# Design review: an antibody Fv against FliT

The target was protein FliT from Eubacteriales.

Target sequence: MNWVSLVDALNLTDQQIETIQQLQKNCFEQTGDLRDKLRDLMFDLRQYRLQKDPDQAQIDVKIKQINDLKSQLYEIKMQTREQMQSQLTTEQLAEMAKMRGFGKYGACGFSGFNGAN

Starting Fv, with heavy (HC) and light (LC) chains each numbered sequentially: VH: EVQLQESGPSLVKPSQTLSLTCSVTGDSVSSNQWSWIRKFPGNKLEYMGYIRYSGRTDYHPSLKSRISITRDTSKNQYYLQLNSVTTEDTATYYCASFLLEVWGAGTTVTVSS VL: DIVLTQSPATLSVTPGDSVSLSCRASQSILKLLHWYQQKSHESPRLLIKYASKSASGIPSRFSGSGSGTDFTLSINSVETEDFGMYFCQQNLQQPKTFGGGTKLEIK

Here is the predicted structure of the unmutated complex.
Amino acid sequence: MNWVSLVDALNLTDQQIETIQQLQKNCFEQTGDLRDKLRDLMFDLRQYRLQKDPDQAQIDVKIKQINDLKSQLYEIKMQTREQMQSQLTTEQLAEMAKMRGFGKYGACGFSGFNGAN
Amino acid sequence: EVQLQESGPSLVKPSQTLSLTCSVTGDSVSSNQWSWIRKFPGNKLEYMGYIRYSGRTDYHPSLKSRISITRDTSKNQYYLQLNSVTTEDTATYYCASFLLEVWGAGTTVTVSS
Amino acid sequence: DIVLTQSPATLSVTPGDSVSLSCRASQSILKLLHWYQQKSHESPRLLIKYASKSASGIPSRFSGSGSGTDFTLSINSVETEDFGMYFCQQNLQQPKTFGGGTKLEIK
Repeated sequence: MNWVSLVDALNLTDQQIETIQQLQKNCFEQTGDLRDKLRDLMFDLRQYRLQKDPDQAQIDVKIKQINDLKSQLYEIKMQTREQMQSQLTTEQLAEMAKMRGFGKYGACGFSGFNGAN
Repeated sequence: EVQLQESGPSLVKPSQTLSLTCSVTGDSVSSNQWSWIRKFPGNKLEYMGYIRYSGRTDYHPSLKSRISITRDTSKNQYYLQLNSVTTEDTATYYCASFLLEVWGAGTTVTVSS
Repeated sequence: DIVLTQSPATLSVTPGDSVSLSCRASQSILKLLHWYQQKSHESPRLLIKYASKSASGIPSRFSGSGSGTDFTLSINSVETEDFGMYFCQQNLQQPKTFGGGTKLEIK
């Protein structure tokens, strides 16, 4: 229903806010072009499959490229999530766990919750 | 398996341009983002910059005025160009993948009169 | 720039010893600290990612720990192939920076 910032929901300190912002910026800088490349590779794969006699070798190359890129993105995003959570106290983590229905971190995290009931 | 190999001159005169090539084998140069790193005498490493999938580049601020990183997908290579070199640019130069997981063997460049 | 200070500069050991190599950052880098090994005439090799996660194919005798400003690479029961240079590297803030290295050599 109403937006609640992560800062207010968890009573983040100034140091926690600054650190979380830096982690999200770092993740965003690392993943920007990777996401664009993944989108392009997925489109290319669809195009190769939409042929009467698809070249399986080209398809296999694209699948490998897609999987390698997904793995890189997953590592960067999961490490960002782990580092952000490590900045939280046990009490803050428990409070965050009560926020049922918030989505998983997107590319590089989030900044608040919708307070729906 | 991805392999990287640097090539270029071993000796460059001051004020000239240093030009190095990284040859990529085992994968396409278009399949990653690529970095240049150098190691000075005394084992100090400097991250010089990298080229993104988009072709945009990010450079170390101290080098920004004289560095250029480019690539050629038809030759499966990417390149370092460093203008106006001095003896302080004497180093071993490495190419590496964006996440620094795959490195070349390095090529030593001496800048001397 | 974030400065990484490695100590000791040289560490002389006998195979079978367990050792710890230190990396200290000039400001907090959280856990965005990576460890590399470089043997003579070889390419650098990634050992540890994000302070404590082993890279693919790295022997279990290598482990990393630390957070913030103080980091440690541990080698449990050093083997003869482990001698060489070890570097730490931070990826929190541009420019990316490396430590000055620790040389691990046979006693």

All structures and outcomes here were computed rather than measured, and real binding may differ.

## 1. HC Tyr53 and LC Lys49

The first variant changed HC Tyr53 to Gln and LC Lys49 to Asn. The CDR-H2 tyrosine had packed against FliT Asp33, Leu34, Lys37 and Leu69, and the framework lysine had formed a salt bridge with FliT Glu75. The pair was predicted to reduce affinity relative to the starting design, which remained the current lead. No reliable pose emerged, but losing either the broad ring or the charge pairing could have been costly.

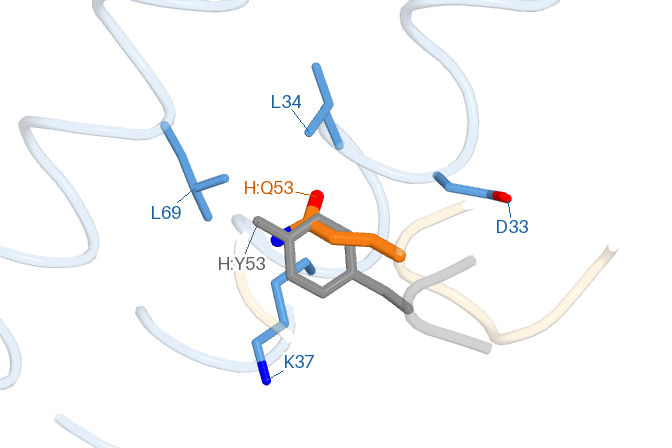
HC Tyr53 to Gln near FliT Asp33, Leu34, Lys37 and Leu69, with the old side chain gray, the new one orange and target residues blue. In every panel, a dashed line is a polar contact in that particular model; the description keeps to bonds found in a majority of the models.

## 2. HC Ser54 and LC Leu92

Here the mutations were HC Ser54 to Tyr and LC Leu92 to Asp. Ser54 had hydrogen-bonded to FliT Asp33 through side chain and backbone, while Leu92, in CDR-L3, had rested on FliT Gln22 and made a backbone hydrogen bond to FliT Asn26. The variant was expected to bind less avidly than the current lead. Its placement was uncertain, though a short, charged aspartate seemed a poor substitute for leucine's packing surface.

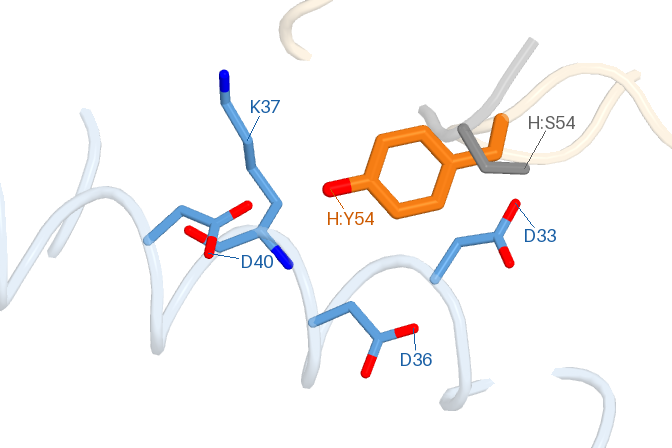
HC Ser54 to Tyr, shown with FliT Asp33, Asp36, Lys37 and Asp40.

## 3. HC Tyr53 and LC Leu30

HC Tyr53 to Glu, at the ring covering FliT Asp33 and its neighbors, was paired with LC Leu30 to Tyr, where the CDR-L1 leucine had lain against FliT Thr19 and Leu23. Predicted binding went down, and the complex could not be modeled with confidence. Glutamate may have been repelled by FliT Asp33, or tyrosine may have been too large for the leucine's place.

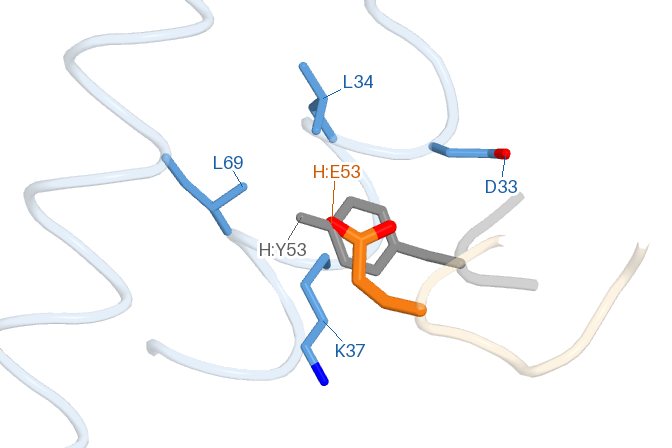
HC Tyr53 to Glu, shown with FliT Asp33, Leu34, Lys37 and Leu69.

## 4. LC Lys49 and LC Tyr50

This variant combined LC Lys49 to His with LC Tyr50 to Thr. Both old residues had met FliT Glu75, the lysine by a salt bridge and the CDR-L2 tyrosine by packing that extended to FliT Gln79. In the model, the pair appeared to impair binding and gave no dependable pose. A mostly neutral histidine and a small threonine plausibly supplied neither the charge nor the coverage of the originals.

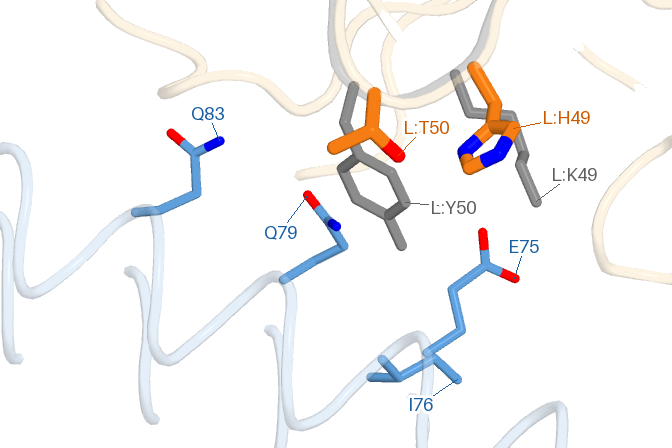
LC Tyr50 to Thr and LC Lys49 to His, laid onto the earlier design's pose beside FliT Glu75, Ile76, Gln79 and Gln83.

## 5. HC Asp27 and LC Tyr50

HC Asp27 to Glu altered a CDR-H1 residue with no stable target contact, and LC Tyr50 to Arg replaced the ring on FliT Glu75 and Gln79. The computed effect on binding was unfavorable. The pose was unresolved, but the result hinted that extra positive charge near FliT Glu75 did not make up for the ring.

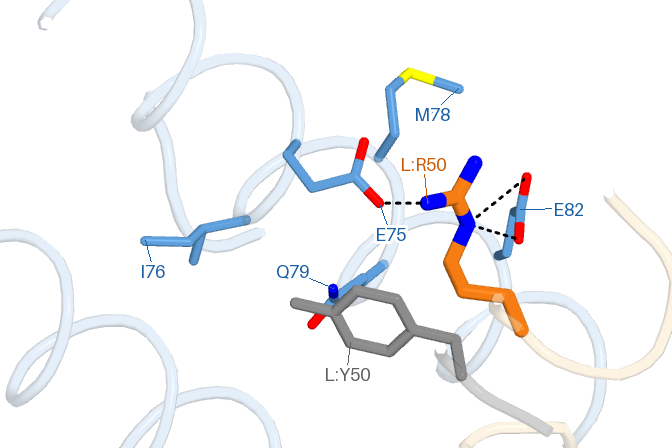
LC Tyr50 to Arg, shown with FliT Glu75, Ile76, Met78, Gln79 and Glu82.

## 6. HC Tyr53 and LC Leu92

HC Tyr53 to Phe removed the hydroxyl from the ring beside FliT Asp33 and Lys37, and LC Leu92 to Gly removed the side chain on FliT Gln22. Together they were predicted to lower affinity, with no trustworthy pose. Glycine may have cost packing and loosened the loop, so the hydroxyl's own value stayed unknown.

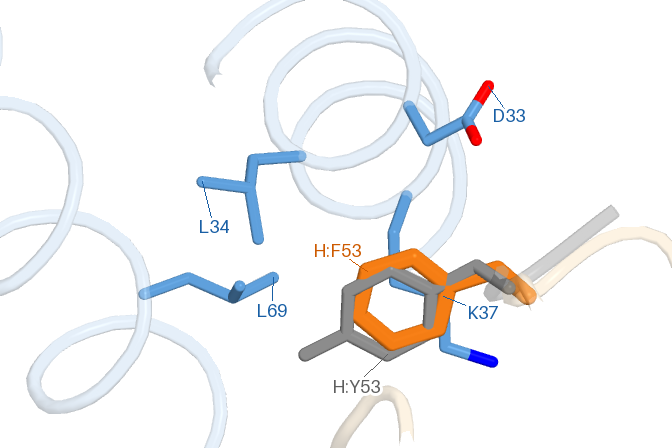
HC Tyr53 to Phe, shown with FliT Asp33, Leu34, Lys37 and Leu69.

## 7. HC Tyr50, HC Arg52 and HC Leu99

The mutations were HC Tyr50 to Leu, HC Arg52 to Lys and HC Leu99 to Tyr. Tyr50 had grazed FliT Glu29, Arg52 had packed on FliT Asp33, and Leu99, in CDR-H3, had only brushed FliT Gln30 and Gln72. The variant was expected to bind less tightly than the current lead. Without a credible pose, the loss could not be traced to any one mutation.

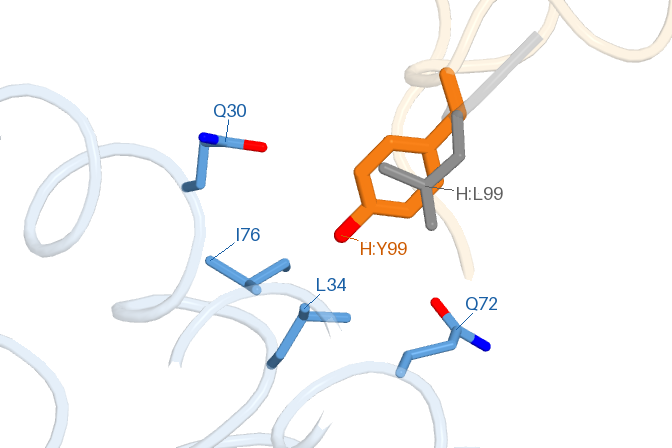
HC Leu99 to Tyr, shown with FliT Gln30, Leu34, Gln72 and Ile76.

## 8. HC Ser31 and LC Leu32

HC Ser31 to His was combined with LC Leu32 to Ile. The CDR-H1 serine had hydrogen-bonded to FliT Gln65, and the CDR-L1 leucine had packed against FliT Gln83. Predicted binding stayed about level, and the current lead was retained. His31 kept a hydrogen bond to FliT Gln65 and added packing, whereas Ile32 left FliT Gln83 and only skimmed FliT Leu23 and Asn26. A gain and a loss may have canceled.

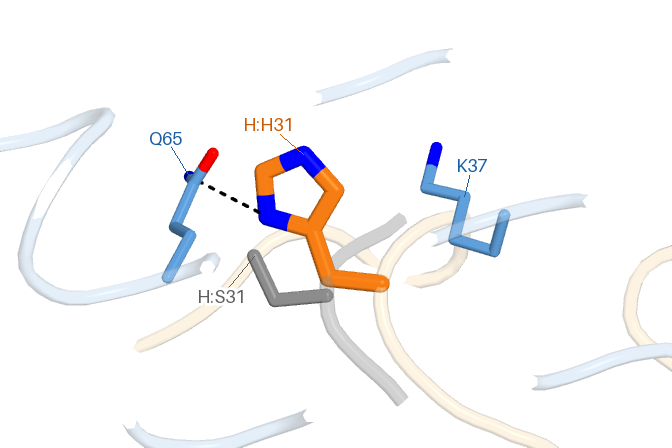
HC Ser31 to His, shown with FliT Lys37 and Gln65.

## 9. HC Ser31 and LC Leu32

The same residues, contacting FliT Gln65 and Gln83 respectively, were changed by HC Ser31 to Asn and LC Leu32 to Asn. Modeled binding was greatly enhanced, and this variant became the current lead.

LC Asn32 hydrogen-bonded to FliT Gln83, while HC Asn31 merely packed on FliT Gln65, and LC Asn91 lost its hydrogen bond to FliT Gln30. An amide can both donate and accept hydrogen bonds, so it may have suited the target glutamine better than leucine had. Neither mutation was tested alone, however, and the contacts did not fully explain so large a gain.

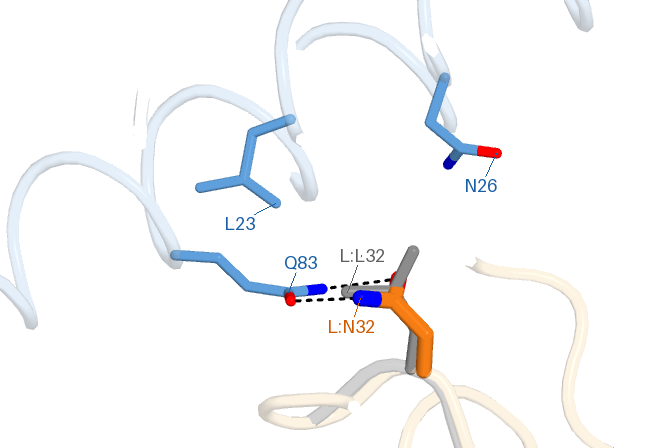
LC Leu32 to Asn, shown with FliT Leu23, Asn26 and Gln83.

## 10. LC Lys31 and LC Tyr50

LC Lys31 to Ser was paired with LC Tyr50 to Gln. The lysine had packed on FliT Gln83 and hydrogen-bonded to it through the backbone, and the tyrosine had covered FliT Glu75 and Gln79. The predicted effect on binding was strongly unfavorable, and the pose became unreliable. Serine could in principle keep a backbone bond, so lost packing at either position seemed the likelier cause.

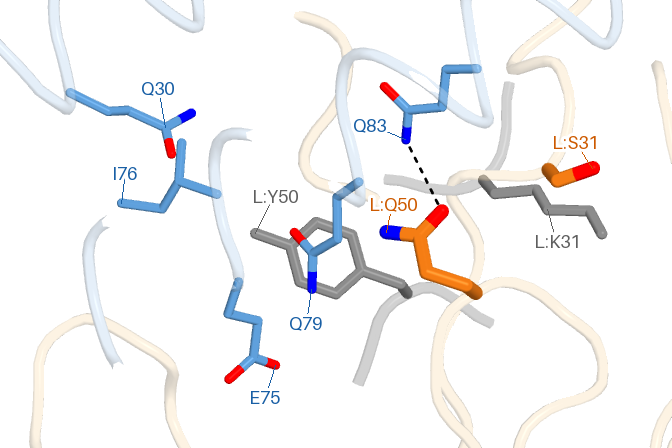
LC Tyr50 to Gln and LC Lys31 to Ser, shown with FliT Gln30, Glu75, Ile76, Gln79 and Gln83.

## 11. HC Asn31, HC Ser54 and LC Asn32

HC Asn31 to Ser and LC Asn32 to Leu restored the starting residues, and HC Ser54 to Arg was added. The outgoing residues had contacted FliT Gln65, Gln83 and Asp33, respectively. The combination was predicted to reduce affinity relative to the current lead.

Arg54 kept the backbone bond to FliT Asp33 and formed a salt bridge with FliT Asp36, although it came close to the like-charged FliT Arg39. HC Tyr53 gained a hydrogen bond to FliT Asp40, HC Ser31 bonded through its backbone to FliT Lys37, and LC Leu32 went back to packing on FliT Gln83. Undoing the earlier pair may have outweighed these new contacts.

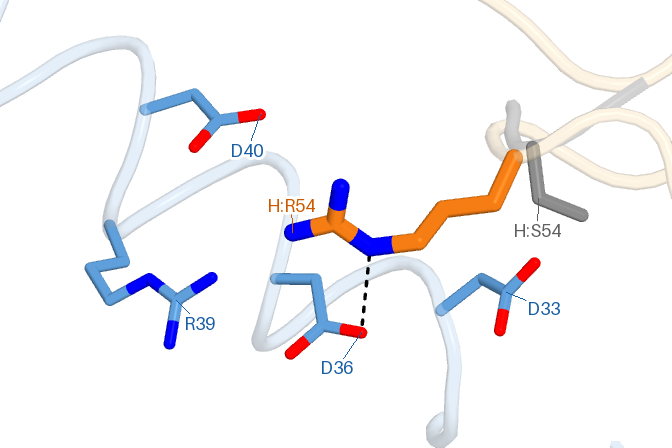
HC Ser54 to Arg, shown with FliT Asp33, Asp36, Arg39 and Asp40.

## 12. HC Asn31, HC Ser54 and LC Leu92

This variant carried HC Asn31 to Gly, HC Ser54 to Arg and LC Leu92 to Phe. Asn31 had rested on FliT Gln65, Ser54 had hydrogen-bonded to FliT Asp33, and Leu92 had packed on FliT Gln22 and Asn26. It was expected to bind more avidly than the current lead and took its place.

Gly31 took over the backbone hydrogen bond to FliT Lys37 from HC Ser30. Phe92 packed on FliT Gln22 and Leu23, with a backbone bond to the former. Arg54 again paired with FliT Asp36, and HC Tyr53 again bonded to FliT Asp40 while leaving FliT Leu34 to HC Gln33. Because the arginine made the same contacts in variant 11, the difference probably lay with Gly31, Phe92 or the retained LC Asn32.

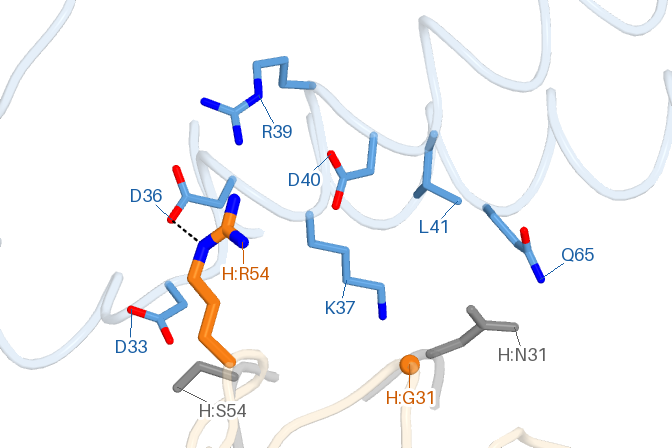
HC Ser54 to Arg and HC Asn31 to Gly, shown with FliT Asp33, Asp36, Lys37, Arg39, Asp40, Leu41 and Gln65.

## 13. HC Gly31 and LC Leu30

HC Gly31 to Ser, at the backbone bond to FliT Lys37, accompanied LC Leu30 to Ser. The leucine by now spanned FliT Thr19, Leu23, Gln83 and Gln87. Predicted binding fell sharply, and no convincing pose remained. A small polar serine probably could not bridge these helical stretches as leucine had, though the HC mutation may also have contributed.

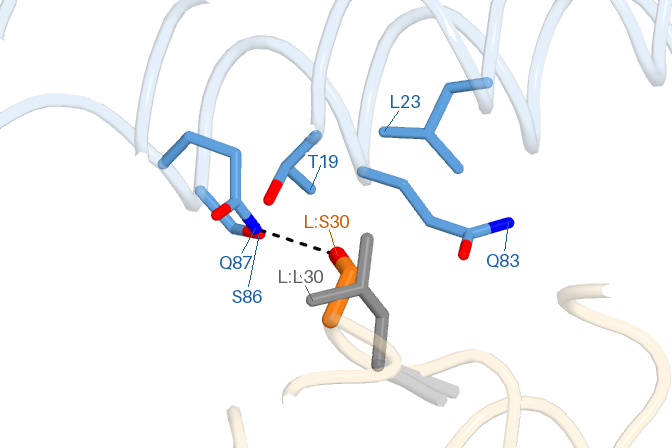
LC Leu30 to Ser, shown with FliT Thr19, Leu23, Gln83, Ser86 and Gln87.

## 14. HC Gly31, HC Tyr53 and LC Lys49

The mutations were HC Gly31 to Asn, HC Tyr53 to Asp and LC Lys49 to Ser. Gly31 had bonded to FliT Lys37, Tyr53 had packed on FliT Asp33, Asp36 and Lys37 and bonded to FliT Asp40, and Lys49 had paired with FliT Glu75. As modeled, the set impaired binding.

Asp53 sat near the like-charged FliT Asp33, which Asn31 only grazed, and Ser49 reduced the salt bridge to a hydrogen bond. HC Arg52 and Arg54 also loosened their hold on FliT Asp33. New contacts, including a salt bridge from HC Asp27 to FliT Lys37, apparently did not offset the repulsion and lost packing.

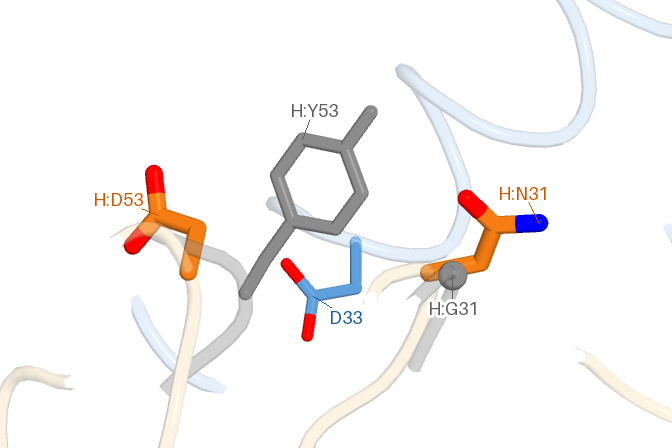
HC Tyr53 to Asp and HC Gly31 to Asn beside FliT Asp33, with the old binder laid onto the new pose.

## 15. HC Arg52, LC Leu30 and LC Lys49

HC Arg52 to His, LC Leu30 to Gln and LC Lys49 to Arg were made together. Arg52 and Lys49 had formed salt bridges with FliT Asp33 and Glu75, respectively, and Leu30 had covered the patch around FliT Leu23. The computed effect on binding was highly unfavorable.

Arg49 preserved its salt bridge, but His52 offered FliT Asp33 only packing and a hydrogen bond, and HC Arg54 lost contact with that aspartate. Gln30 hydrogen-bonded to FliT Gln87 but no longer packed on FliT Leu23. The missing charge pair and hydrophobic contact were the likeliest causes.

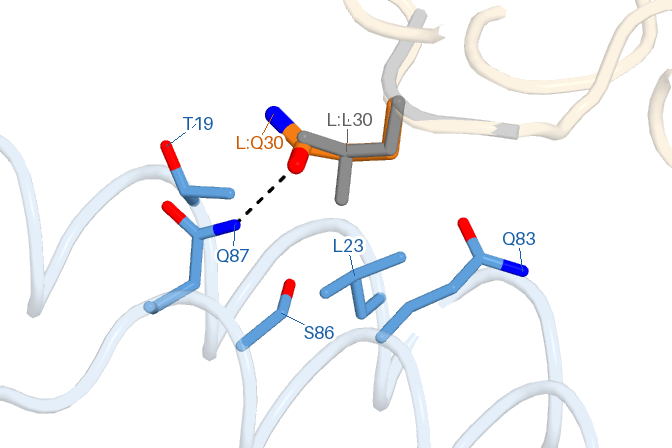
LC Leu30 to Gln, shown with FliT Thr19, Leu23, Gln83, Ser86 and Gln87.

## 16. HC Gly31, HC Arg56 and LC Phe92

This variant combined HC Gly31 to Ser, HC Arg56 to Lys and LC Phe92 to Leu. Gly31 had bonded to FliT Lys37, Arg56 had made no lasting contact, and Phe92 had engaged FliT Gln22 and Leu23. The change was predicted to lower affinity.

Ser31 scarcely reached FliT Lys37, Lys56 stayed out of contact, and Leu92 kept only its packing on FliT Gln22. HC Arg52 and Arg54 also lost some packing. The phenyl ring's reach to FliT Leu23, glycine's backbone freedom, or both may have mattered.

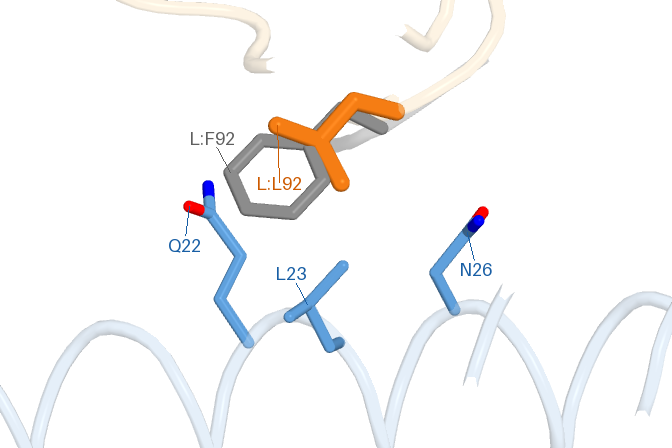
LC Phe92 to Leu, shown with FliT Gln22, Leu23 and Asn26.

## 17. HC Gln33 and HC Leu99

HC Gln33 to Gly was paired with HC Leu99 to Tyr. The glutamine had packed on FliT Leu34 and the leucine on FliT Gln72. The variant was expected to bind more avidly than the current lead and replaced it.

Tyr99 packed on FliT Gln30, Leu34 and Ile76 and hydrogen-bonded to the backbone of FliT Gln30, while Gly33 hardly met the target. HC Arg52 gained a bond to the backbone of FliT Glu29, and HC Arg54 traded its contacts with FliT Asp33 for a salt bridge to FliT Asp40. HC Phe98 lost its packing on FliT Gln30. Tyr99 had also appeared in the unfavorable variant 7, so its value may have depended on room freed by Gly33, or been masked there by the other mutations.

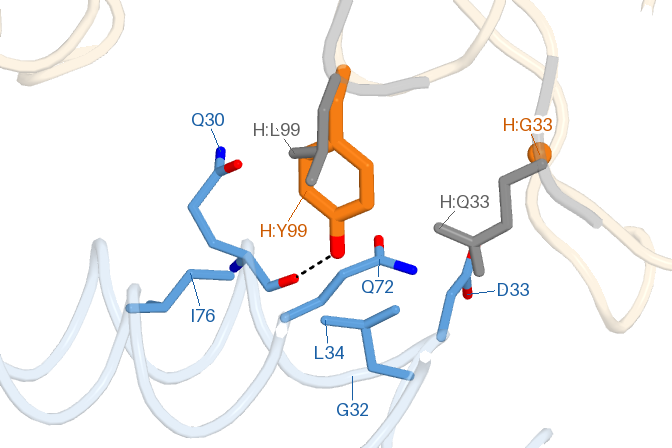
HC Leu99 to Tyr and HC Gln33 to Gly, shown with FliT Gln30, Gly32, Asp33, Leu34, Gln72 and Ile76.

## The best design and what FliT favored

Variant 17 was the best overall, with a confidently modeled interface and far stronger predicted binding than the start. It carried forward HC Gly31, Gly33, Arg54 and Tyr99, and LC Asn32 and Phe92.

Final sequence: VH: EVQLQESGPSLVKPSQTLSLTCSVTGDSVSGNGWSWIRKFPGNKLEYMGYIRYRGRTDYHPSLKSRISITRDTSKNQYYLQLNSVTTEDTATYYCASFYLEVWGAGTTVTVSS VL: DIVLTQSPATLSVTPGDSVSLSCRASQSILKNLHWYQQKSHESPRLLIKYASKSASGIPSRFSGSGSGTDFTLSINSVETEDFGMYFCQQNFQQPKTFGGGTKLEIK

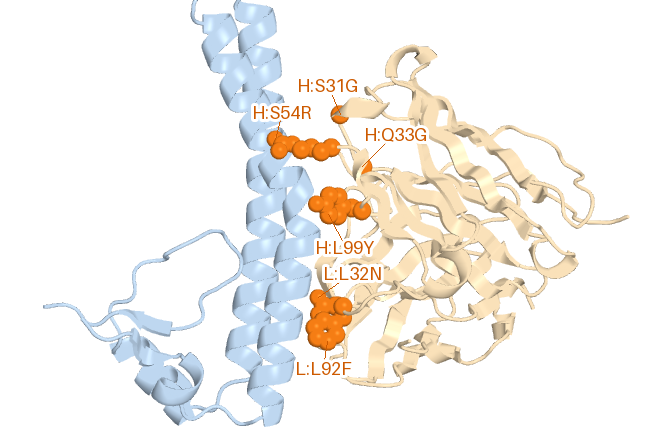
The whole final complex, with FliT pale blue, the binder pale orange and side chains that differ from the start as orange spheres.

Since no mutation was tested alone, preferences at single positions remained inferences. On the HC side, the predictions favored arginines at 52 and 54 facing the acidic run of FliT Asp33, Asp36 and Asp40, with Tyr53 lying along it. They also favored Gly31, whose backbone bonded to FliT Lys37, and a large Tyr99 on FliT Leu34 and Ile76, together with a minimal Gly33.

On the LC side, they favored hydrophobic Leu30 and Phe92 around FliT Leu23, and hydrogen bonds to FliT Gln83 from the Asn32 amide and the Lys31 backbone. FliT Glu75 was best served by positive Lys49 and Lys53, with the Tyr50 ring extending to FliT Gln79.

The predictions argued against acidic residues at HC 53, against replacing HC Arg52, LC Leu30 or LC Tyr50, and against shrinking LC Phe92. They also disfavored variants that gave up the salt bridge at FliT Asp33 or Glu75, even when a hydrogen bond took its place.